Mutational analysis of a nanobody designed against 4a-hydroxytetrahydrobiopterin dehydratase

The target is 4a-hydroxytetrahydrobiopterin dehydratase from Synechococcus.

Target sequence: MALEEAAINTKLQELGTGWQRHGKRLVLCGTFRNFVDAMAFAQAITPLAESQGHHPDLEIGWGRCTVLLTTHDAGGLTEKDFNLAKAIDCIR

Starting nanobody, numbered sequentially along the chain: QWQLVESGGGLVQAGGSLRLSCTASGFTFSERSMGWYRQTAGNEREWVAAISTGGRTAYADSVKGRFTISRDNAKNTVYLQMNSLKPEDTAVYYCAAGFSRDSDGEYTFYYWGQGTPVTVSS

The two are predicted to dock like this:
């Protein structure tokens, strides 16, 4: 079920720099030299998402990859979103 | 120029333990997150564990509580201690160097080792 605000704020403090809360989403804006590196980052996220059974939305452009996390069935943020964010922090 | 070399794989009985090592060269190891992945024939690569530059760790649910990732920056080496092994853990295990920031704050490439095979017999 969706986390309460206090829990979200606590868990957000545990994440690496760059993660932001945007409404019901957890957002990381990655910056890269070029499109190849942005795509490589997105591809590196794939096995993490598959292993956890939880998947982000990604917005990719030249030199950028934005990671957006939410739990659709819960209508907000859950532990799954934060667990994937922590895994992403460990590969970046 | 860069190199990742895995070792420590082999044949082990279910319930047993193995310790994998991955030694790195050709890049600044202390500035890179490191990870372990595994792959069985005909399947996609599965993430196993990762460790950040600061030592934070994360694990796939399938190995949590049984596997431990660690790093020794002085030896440019990342380890995977694998306990309570199951036949399902049979795979080729790959070390990966993650993205790091350069002097301009930009991330750089994701690299892979050659793999070390692990077989867990029942």
């Amino acid at each position: 079920m969706a986390l309460e605000e206090a829990a979200i704020n606590t868990k957000l403090q545990e994440l690496g720099t760059g993660w932001q809360r945007h409404g019901k989403r957890l957002v990381l804006c990655g910056t890269f030299r070029n499109f190849v590196d942005a795509m490589a980052f997105a591809q590196a996220i794939t096995p993490l998402a598959e292993s956890q059974g939880h998947h982000p939305d990604l917005e990719i452009g030249w030199g950028r990859c934005t990671v957006l996390l939410t739990t659709h069935d819960a209508g907000g943020l859950t532990e799954k979103d934060f667990n994937l964010a922590k895994a992403i922090d460990c590969i970046r | 120029q860069w190199q990742l070399v895995e070792s420590g794989g082999g044949l082990v009985q279910a319930g047993g333990s193995l310790r994998l090592s991955c030694t790195a060269s050709g890049f600044t190891f202390s500035e890179r997150s490191m990870g372990w992945y595994r792959q069985t024939a005909g399947n996609e690569r599965e993430w196993v564990a990762a460790i950040s530059t600061g030592g934070r760790t994360a694990y796939a649910d399938s190995v949590k509580g049984r596997f431990t990732i660690s790093r020794d920056n002085a030896k440019n080496t990342v380890y995977l201690q694998m306990n309570s092994l199951k036949p399902e853990d049979t795979a080729v295990y790959y070390c990966a160097a993650g993205f790091s920031r350069d002097s301009d704050g930009e991330y750089t490439f994701y690299y892979w080792g050659q793999g070390t095979p692990v077989t867990v017999s029942s």

All structures and effects on binding described here are computational predictions, and none has been measured.

The first round sets the nanobody mutation F109->P against the starting design, which serves as the reference until a variant surpasses it, and the predicted result is about equivalent. F109, in CDR3, rests against D37 on a target helix. Proline removes the aromatic ring and restricts the backbone, but its contacts are unknown because the variant cannot be placed reliably on the target. The even result suggests that the ring contributes little, and the reference is unchanged.

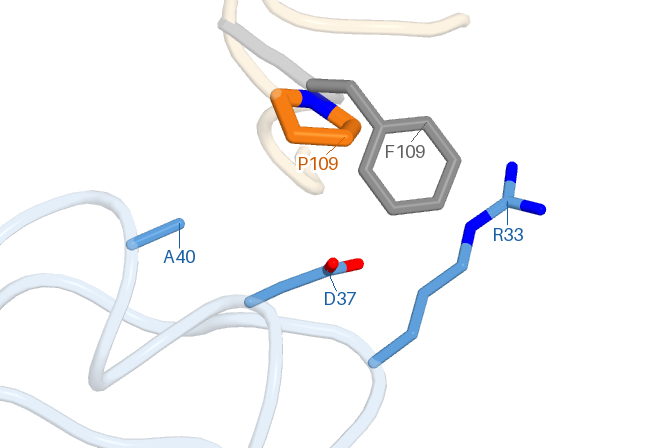
F109->P is shown near target R33, D37 and A40, with the old side chain in gray, the new one in orange and target residues in blue. In every panel, a dashed line is a polar contact in that particular model; the text counts only contacts that most of the models share.

In the second round, S33->V, R56->H and F99->L are together predicted to be detrimental to binding. In the reference, S33 of CDR1 hydrogen bonds to the backbone of target C90 and I91 and also lies against I91, while R56 of CDR2 only grazes target G16, D89 and C90. F99 of CDR3 sits on target A40 and F41 and forms a main-chain hydrogen bond with I91. The variant's pose is uncertain. Losing the serine hydroxyl or the flat aromatic ring could be responsible, but the three mutations cannot be separated, and none is kept.

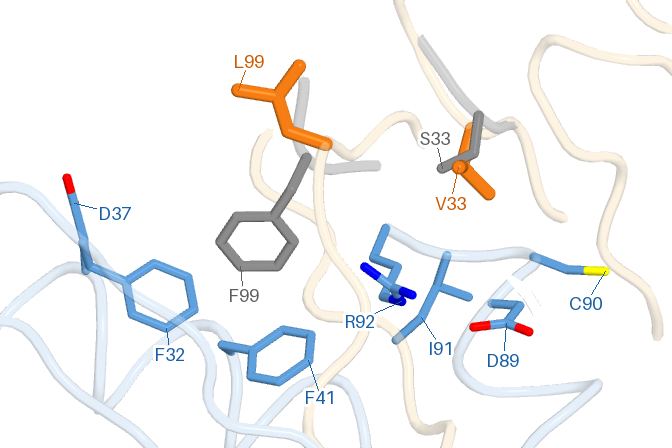
F99->L and S33->V are shown with the variant laid onto the reference pose, near target F32, F41, C90 and I91.

With S33->E, A50->M and S52->V, the third round gives a predicted regression from the reference. In CDR2, A50 lies against target C90, and S52 brushes target D89 and C90. All three mutations enlarge small residues facing the end of the same target helix, and the glutamate may also bring a negative charge near D89. Crowding is a plausible cause, although there is no dependable pose to confirm it. The reference stands.

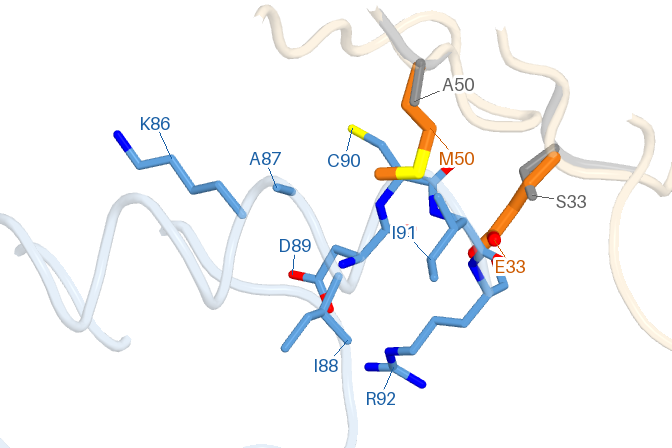
S33->E and A50->M are overlaid on the reference pose beside target residues K86 to R92.

The S33->F variant of the fourth round is predicted to be a worse binder than the reference and is discarded. Here the effect belongs to a single position. Phenylalanine has no hydroxyl to offer the backbone of target C90 and I91, and it needs much more room than serine. With the new contacts unresolved, this round alone cannot distinguish lost hydrogen bonding from excess bulk.

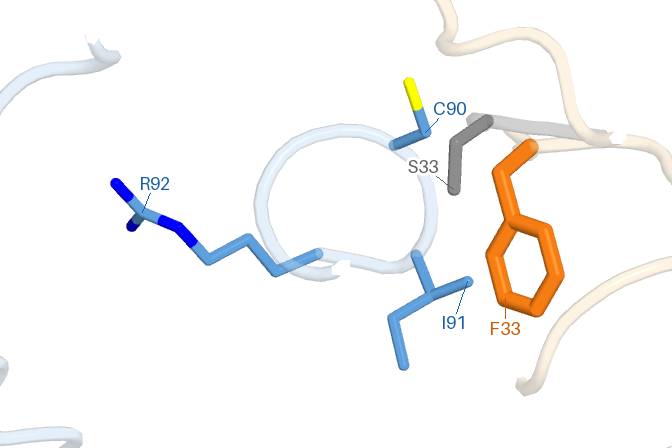
S33->F is shown beside target C90, I91 and R92.

The fifth round compares S52->T, F99->W and Y107->A with the reference, and the computed result is worse. Y107 of CDR3 lies against target F32 and R92 and hydrogen bonds to R92, a reach that alanine cannot match. Tryptophan keeps position 99 aromatic but may be too large for the site at target A40 and F41, while threonine adds a branch near target C90. The variant has no trustworthy pose from which to apportion the loss, and it is dropped.

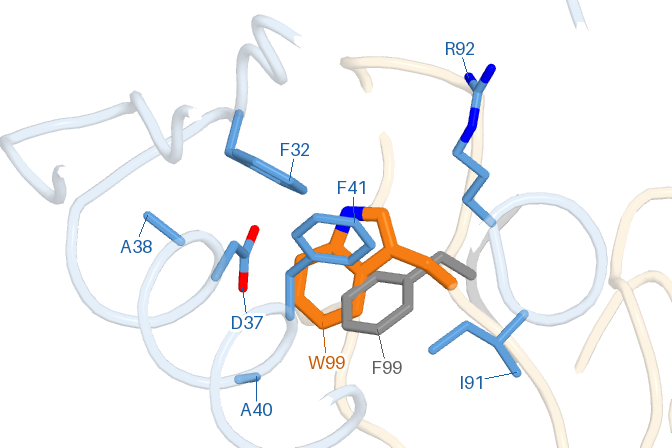
F99->W is shown among target F32, D37, A40, F41 and I91.

For binding to the target, F99->Q in the sixth round is predicted to be detrimental, so phenylalanine stays. Glutamine could in principle preserve the main-chain hydrogen bond to target I91, but it presents a flexible, polar side chain to the nonpolar A40 and F41. Although its placement is uncertain, the result implies that the ring of F99 matters in its own right.

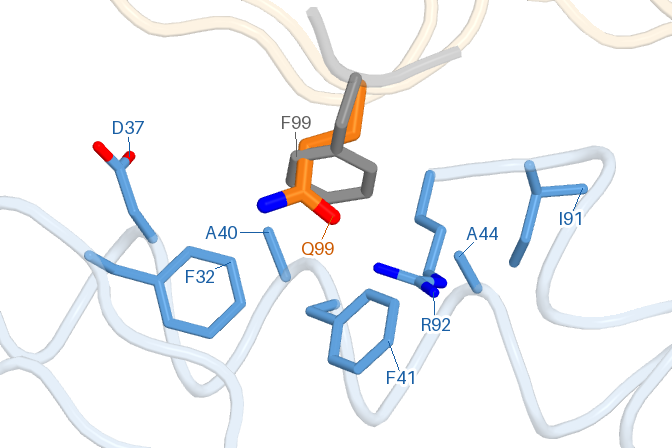
F99->Q is shown with target F32, A40, F41, A44 and I91.

The seventh round introduces S33->I, S52->T and T108->W, a modelled step back from the reference. Isoleucine puts a branched hydrocarbon where serine meets the target backbone, and threonine again enlarges binder position 52. T108 of CDR3 makes only glancing contact with target R33, and where a tryptophan would settle is unclear. The outcome is consistent with limited space around binder position 33, without isolating that cause. The starting design remains the reference.

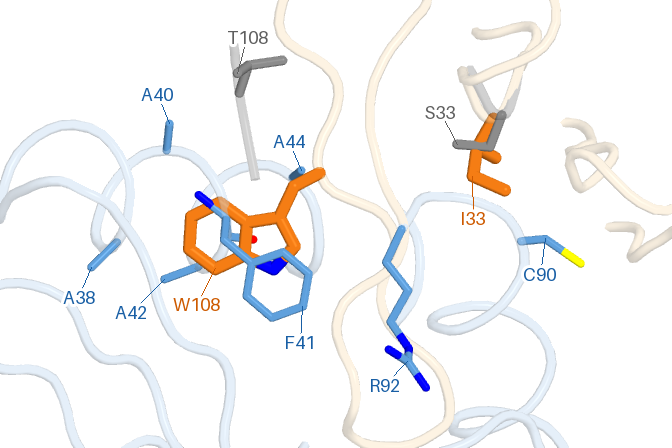
S33->I and T108->W are superimposed on the reference pose, with target A40, F41, A44, C90 and R92.

The variant of the eighth round, carrying S33->G, D104->G and E106->Y, is predicted to be a better binder than the reference. In CDR3, E106 contacts only target R33, whereas Y106 spreads across target T31, F32 and R33, as suits a broad aromatic ring. Binder G33 gives up the serine's hydrogen bonds and just skims target C90. Position 104 has no persistent target contact before or after. Elsewhere, binder S52 settles against C90, D102 forms a salt bridge with target R33, and Y107 reaches target G30, while F109 loses its contact with D37.

The tyrosine's wider footprint may explain the gain, as may a closer fit permitted by G33 or extra loop freedom from G104, and none can be credited alone. The serine's hydrogen bonds are evidently dispensable in this combination, which makes bulk the likelier problem with the earlier replacements at that position. All three mutations pass into the new reference.

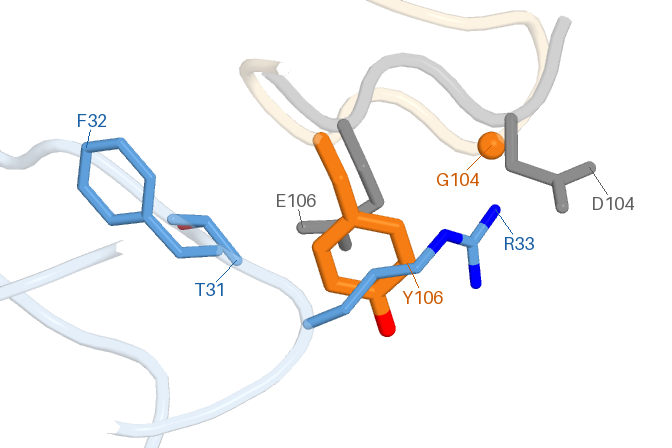
E106->Y and D104->G are shown with target T31, F32 and R33.

In the ninth round, F99->S is computed to be worse than this new reference and is not retained. F99 now lies on target A40, F41 and A44, still with its main-chain bond to I91. The variant's geometry is unreliable, but serine is probably too small and polar to cover this hydrophobic patch, in agreement with the glutamine result.

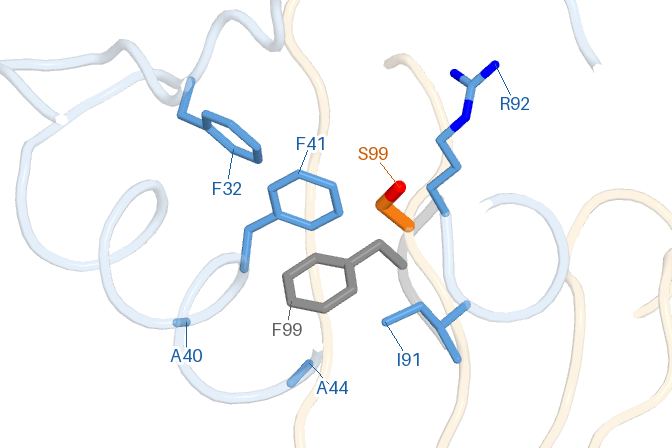
F99->S is shown near target F32, A40, F41, A44 and I91.

The tenth round combines D102->Y, Y106->K and Y110->L, which are predicted to be strongly detrimental to binding. Replacing D102 removes the charge that pairs with target R33. Lysine at 106 exchanges the ring lying over target T31, F32 and R33 for a positive charge that could repel the same arginine, and leucine alters the CDR3 contact between Y110 and target A44. Disruption around the arginine is a reasonable inference, though no reliable pose supports it. The reference is kept.

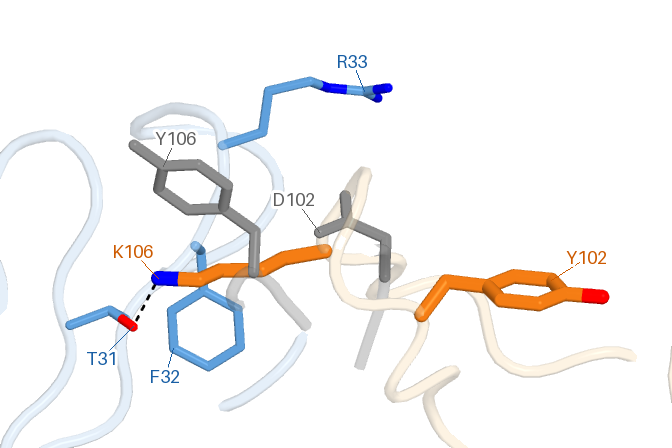
Y106->K and D102->Y are shown beside target T31, F32 and R33.

With A50->V, F99->M and Y110->W, the eleventh round yields a predicted regression, and the reference again stands. Valine adds bulk where binder A50 meets target C90, methionine replaces the ring on target A40, F41 and A44 with a flexible chain, and tryptophan enlarges the other residue lying on A44. The new contacts cannot be established, but the result suggests that hydrophobic character is insufficient without a matching shape.

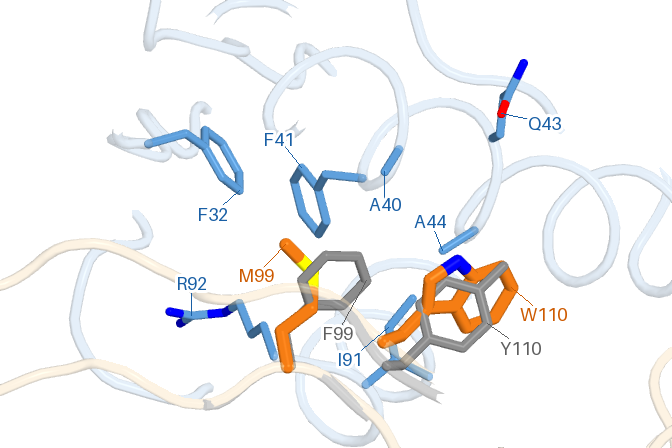
F99->M and Y110->W are shown with target A40, F41, Q43, A44 and I91.

The S52->W, F99->D and Y106->E variant of the twelfth round is expected to be a far worse binder than the reference. It places a very large side chain where S52 sits against target C90, puts a carboxylate at the hydrophobic site of F99, and returns position 106 to the glutamate that previously reached only target R33. Burying a charge is generally costly, but without a secure pose any of these could contribute. None is carried forward.

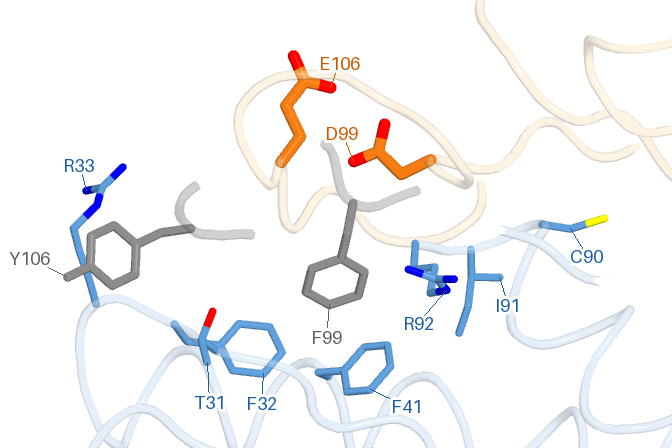
F99->D and Y106->E are shown with target T31, F32, R33, F41 and I91.

The thirteenth round tests G33->N, Y106->I and Y110->N against the reference, and the prediction is worse. Asparagine restores a side chain in the apparently narrow space by target C90. Isoleucine lacks the flat face that Y106 lays over target T31 to R33, and N110 offers a polar amide to target A44. These remain possible explanations only, as the variant is not confidently positioned, and it is set aside.

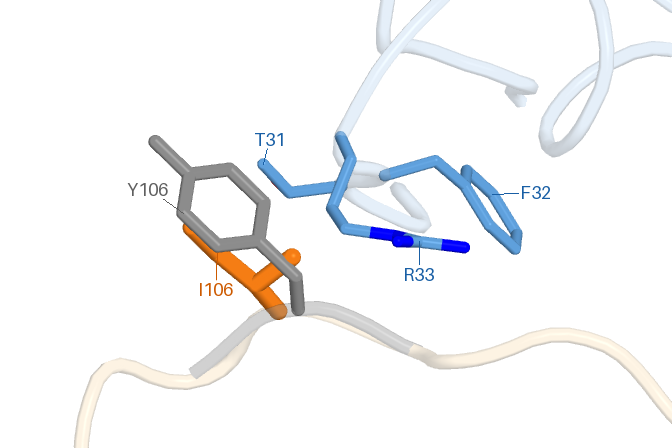
Y106->I is shown next to target T31, F32 and R33.

In the fourteenth round F109->P recurs, and it is predicted to be beneficial for binding. In the current reference F109 has no stable contact with the target, and P109 only lightly touches target D37, so the contacts hardly explain the gain. Proline may instead hold CDR3 in a favorable shape. Because the same mutation is neutral in the starting design, its value appears to depend on the changes from the eighth round. P109 joins the reference.

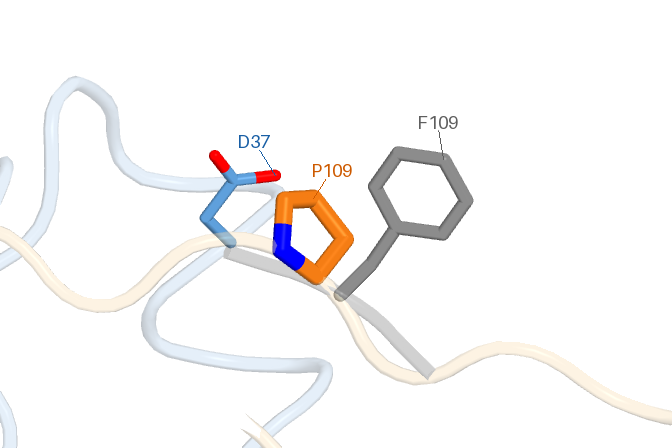
F109->P is shown beside target D37.

With Y110->G, the fifteenth round gives a large predicted improvement on the reference. Y110 at this stage lies against target A44 and I91, whereas G110 makes no lasting contact. Binder P109 now rests properly on target D37, and F99 no longer contacts A44. The gain belongs to this one mutation, yet direct contacts explain little of it. Removing the side chain, or admitting backbone angles that glycine adopts easily, may let the loop seat better around the proline. Leucine, tryptophan and asparagine offer neither advantage to the same degree, although they appear here only alongside other mutations and without P109. G110 is carried forward.

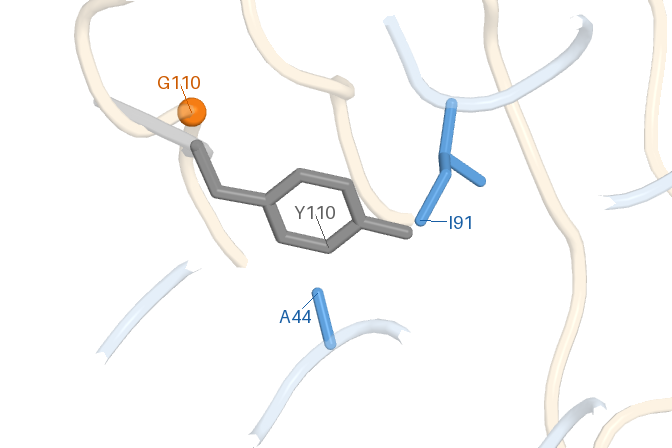
Y110->G is shown with target A44 and I91.

The R56->K variant of the sixteenth round is predicted to be about as good a binder as the reference. R56 makes marginal contact with target E14 and C90, while K56 hydrogen bonds to the backbone of E14. Both residues are long and positively charged, and a peripheral hydrogen bond may gain little over one made to water. The reference keeps its arginine.

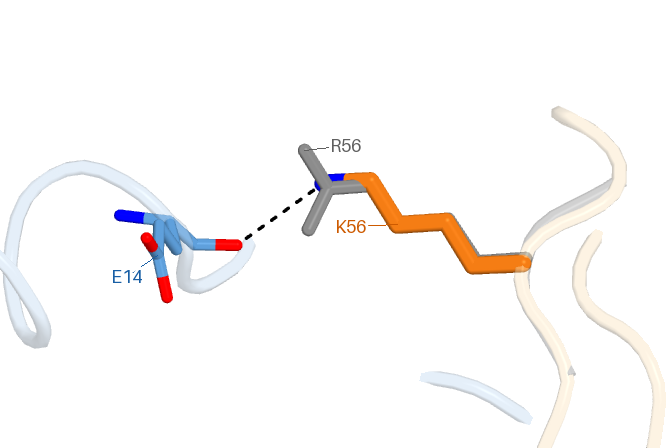
R56->K is shown beside target E14.

The best design overall is therefore that of the fifteenth round, which carries S33->G, D104->G, E106->Y, F109->P and Y110->G. It is predicted to bind far better than the starting nanobody, and its interface is modelled with confidence.

Final sequence: QWQLVESGGGLVQAGGSLRLSCTASGFTFSERGMGWYRQTAGNEREWVAAISTGGRTAYADSVKGRFTISRDNAKNTVYLQMNSLKPEDTAVYYCAAGFSRDSGGYYTPGYWGQGTPVTVSS

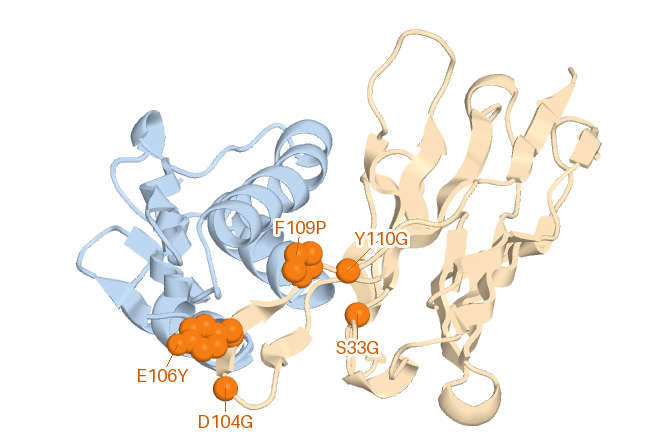
The whole final complex is shown with the target in pale blue, the binder in pale orange and the side chains that differ from the start as orange spheres.

Against this target, the predictions favor aromatic contacts with small residues between them. On the target helices, framework Y37 meets P47, W47 covers P47, L48, S51 and A87, and A58 of CDR2 also touches A87, although none of these binder positions is tested by mutation. Around target C90, the preferred binder residues are small: glycine at 33, alanine at 50 and serine at 52. Position 99 favors phenylalanine, which in the final design lies on target F32, A40 and F41 and bonds through its main chain to I91. Every variant that replaces it fares worse.

Along target G30 to R33, the favored CDR3 supplies an aspartate at 102 to pair with R33 and tyrosines at 106 and 107. Y107 also hydrogen bonds to target R92 and, backbone to backbone, to T31. Proline at 109, on target D37, followed by glycine at 110 completes the loop, probably by shaping it. The predictions argue against bulk near target C90 and polar residues at binder position 99, and, less directly, against losing the tyrosines or placing positive charge beside target R33.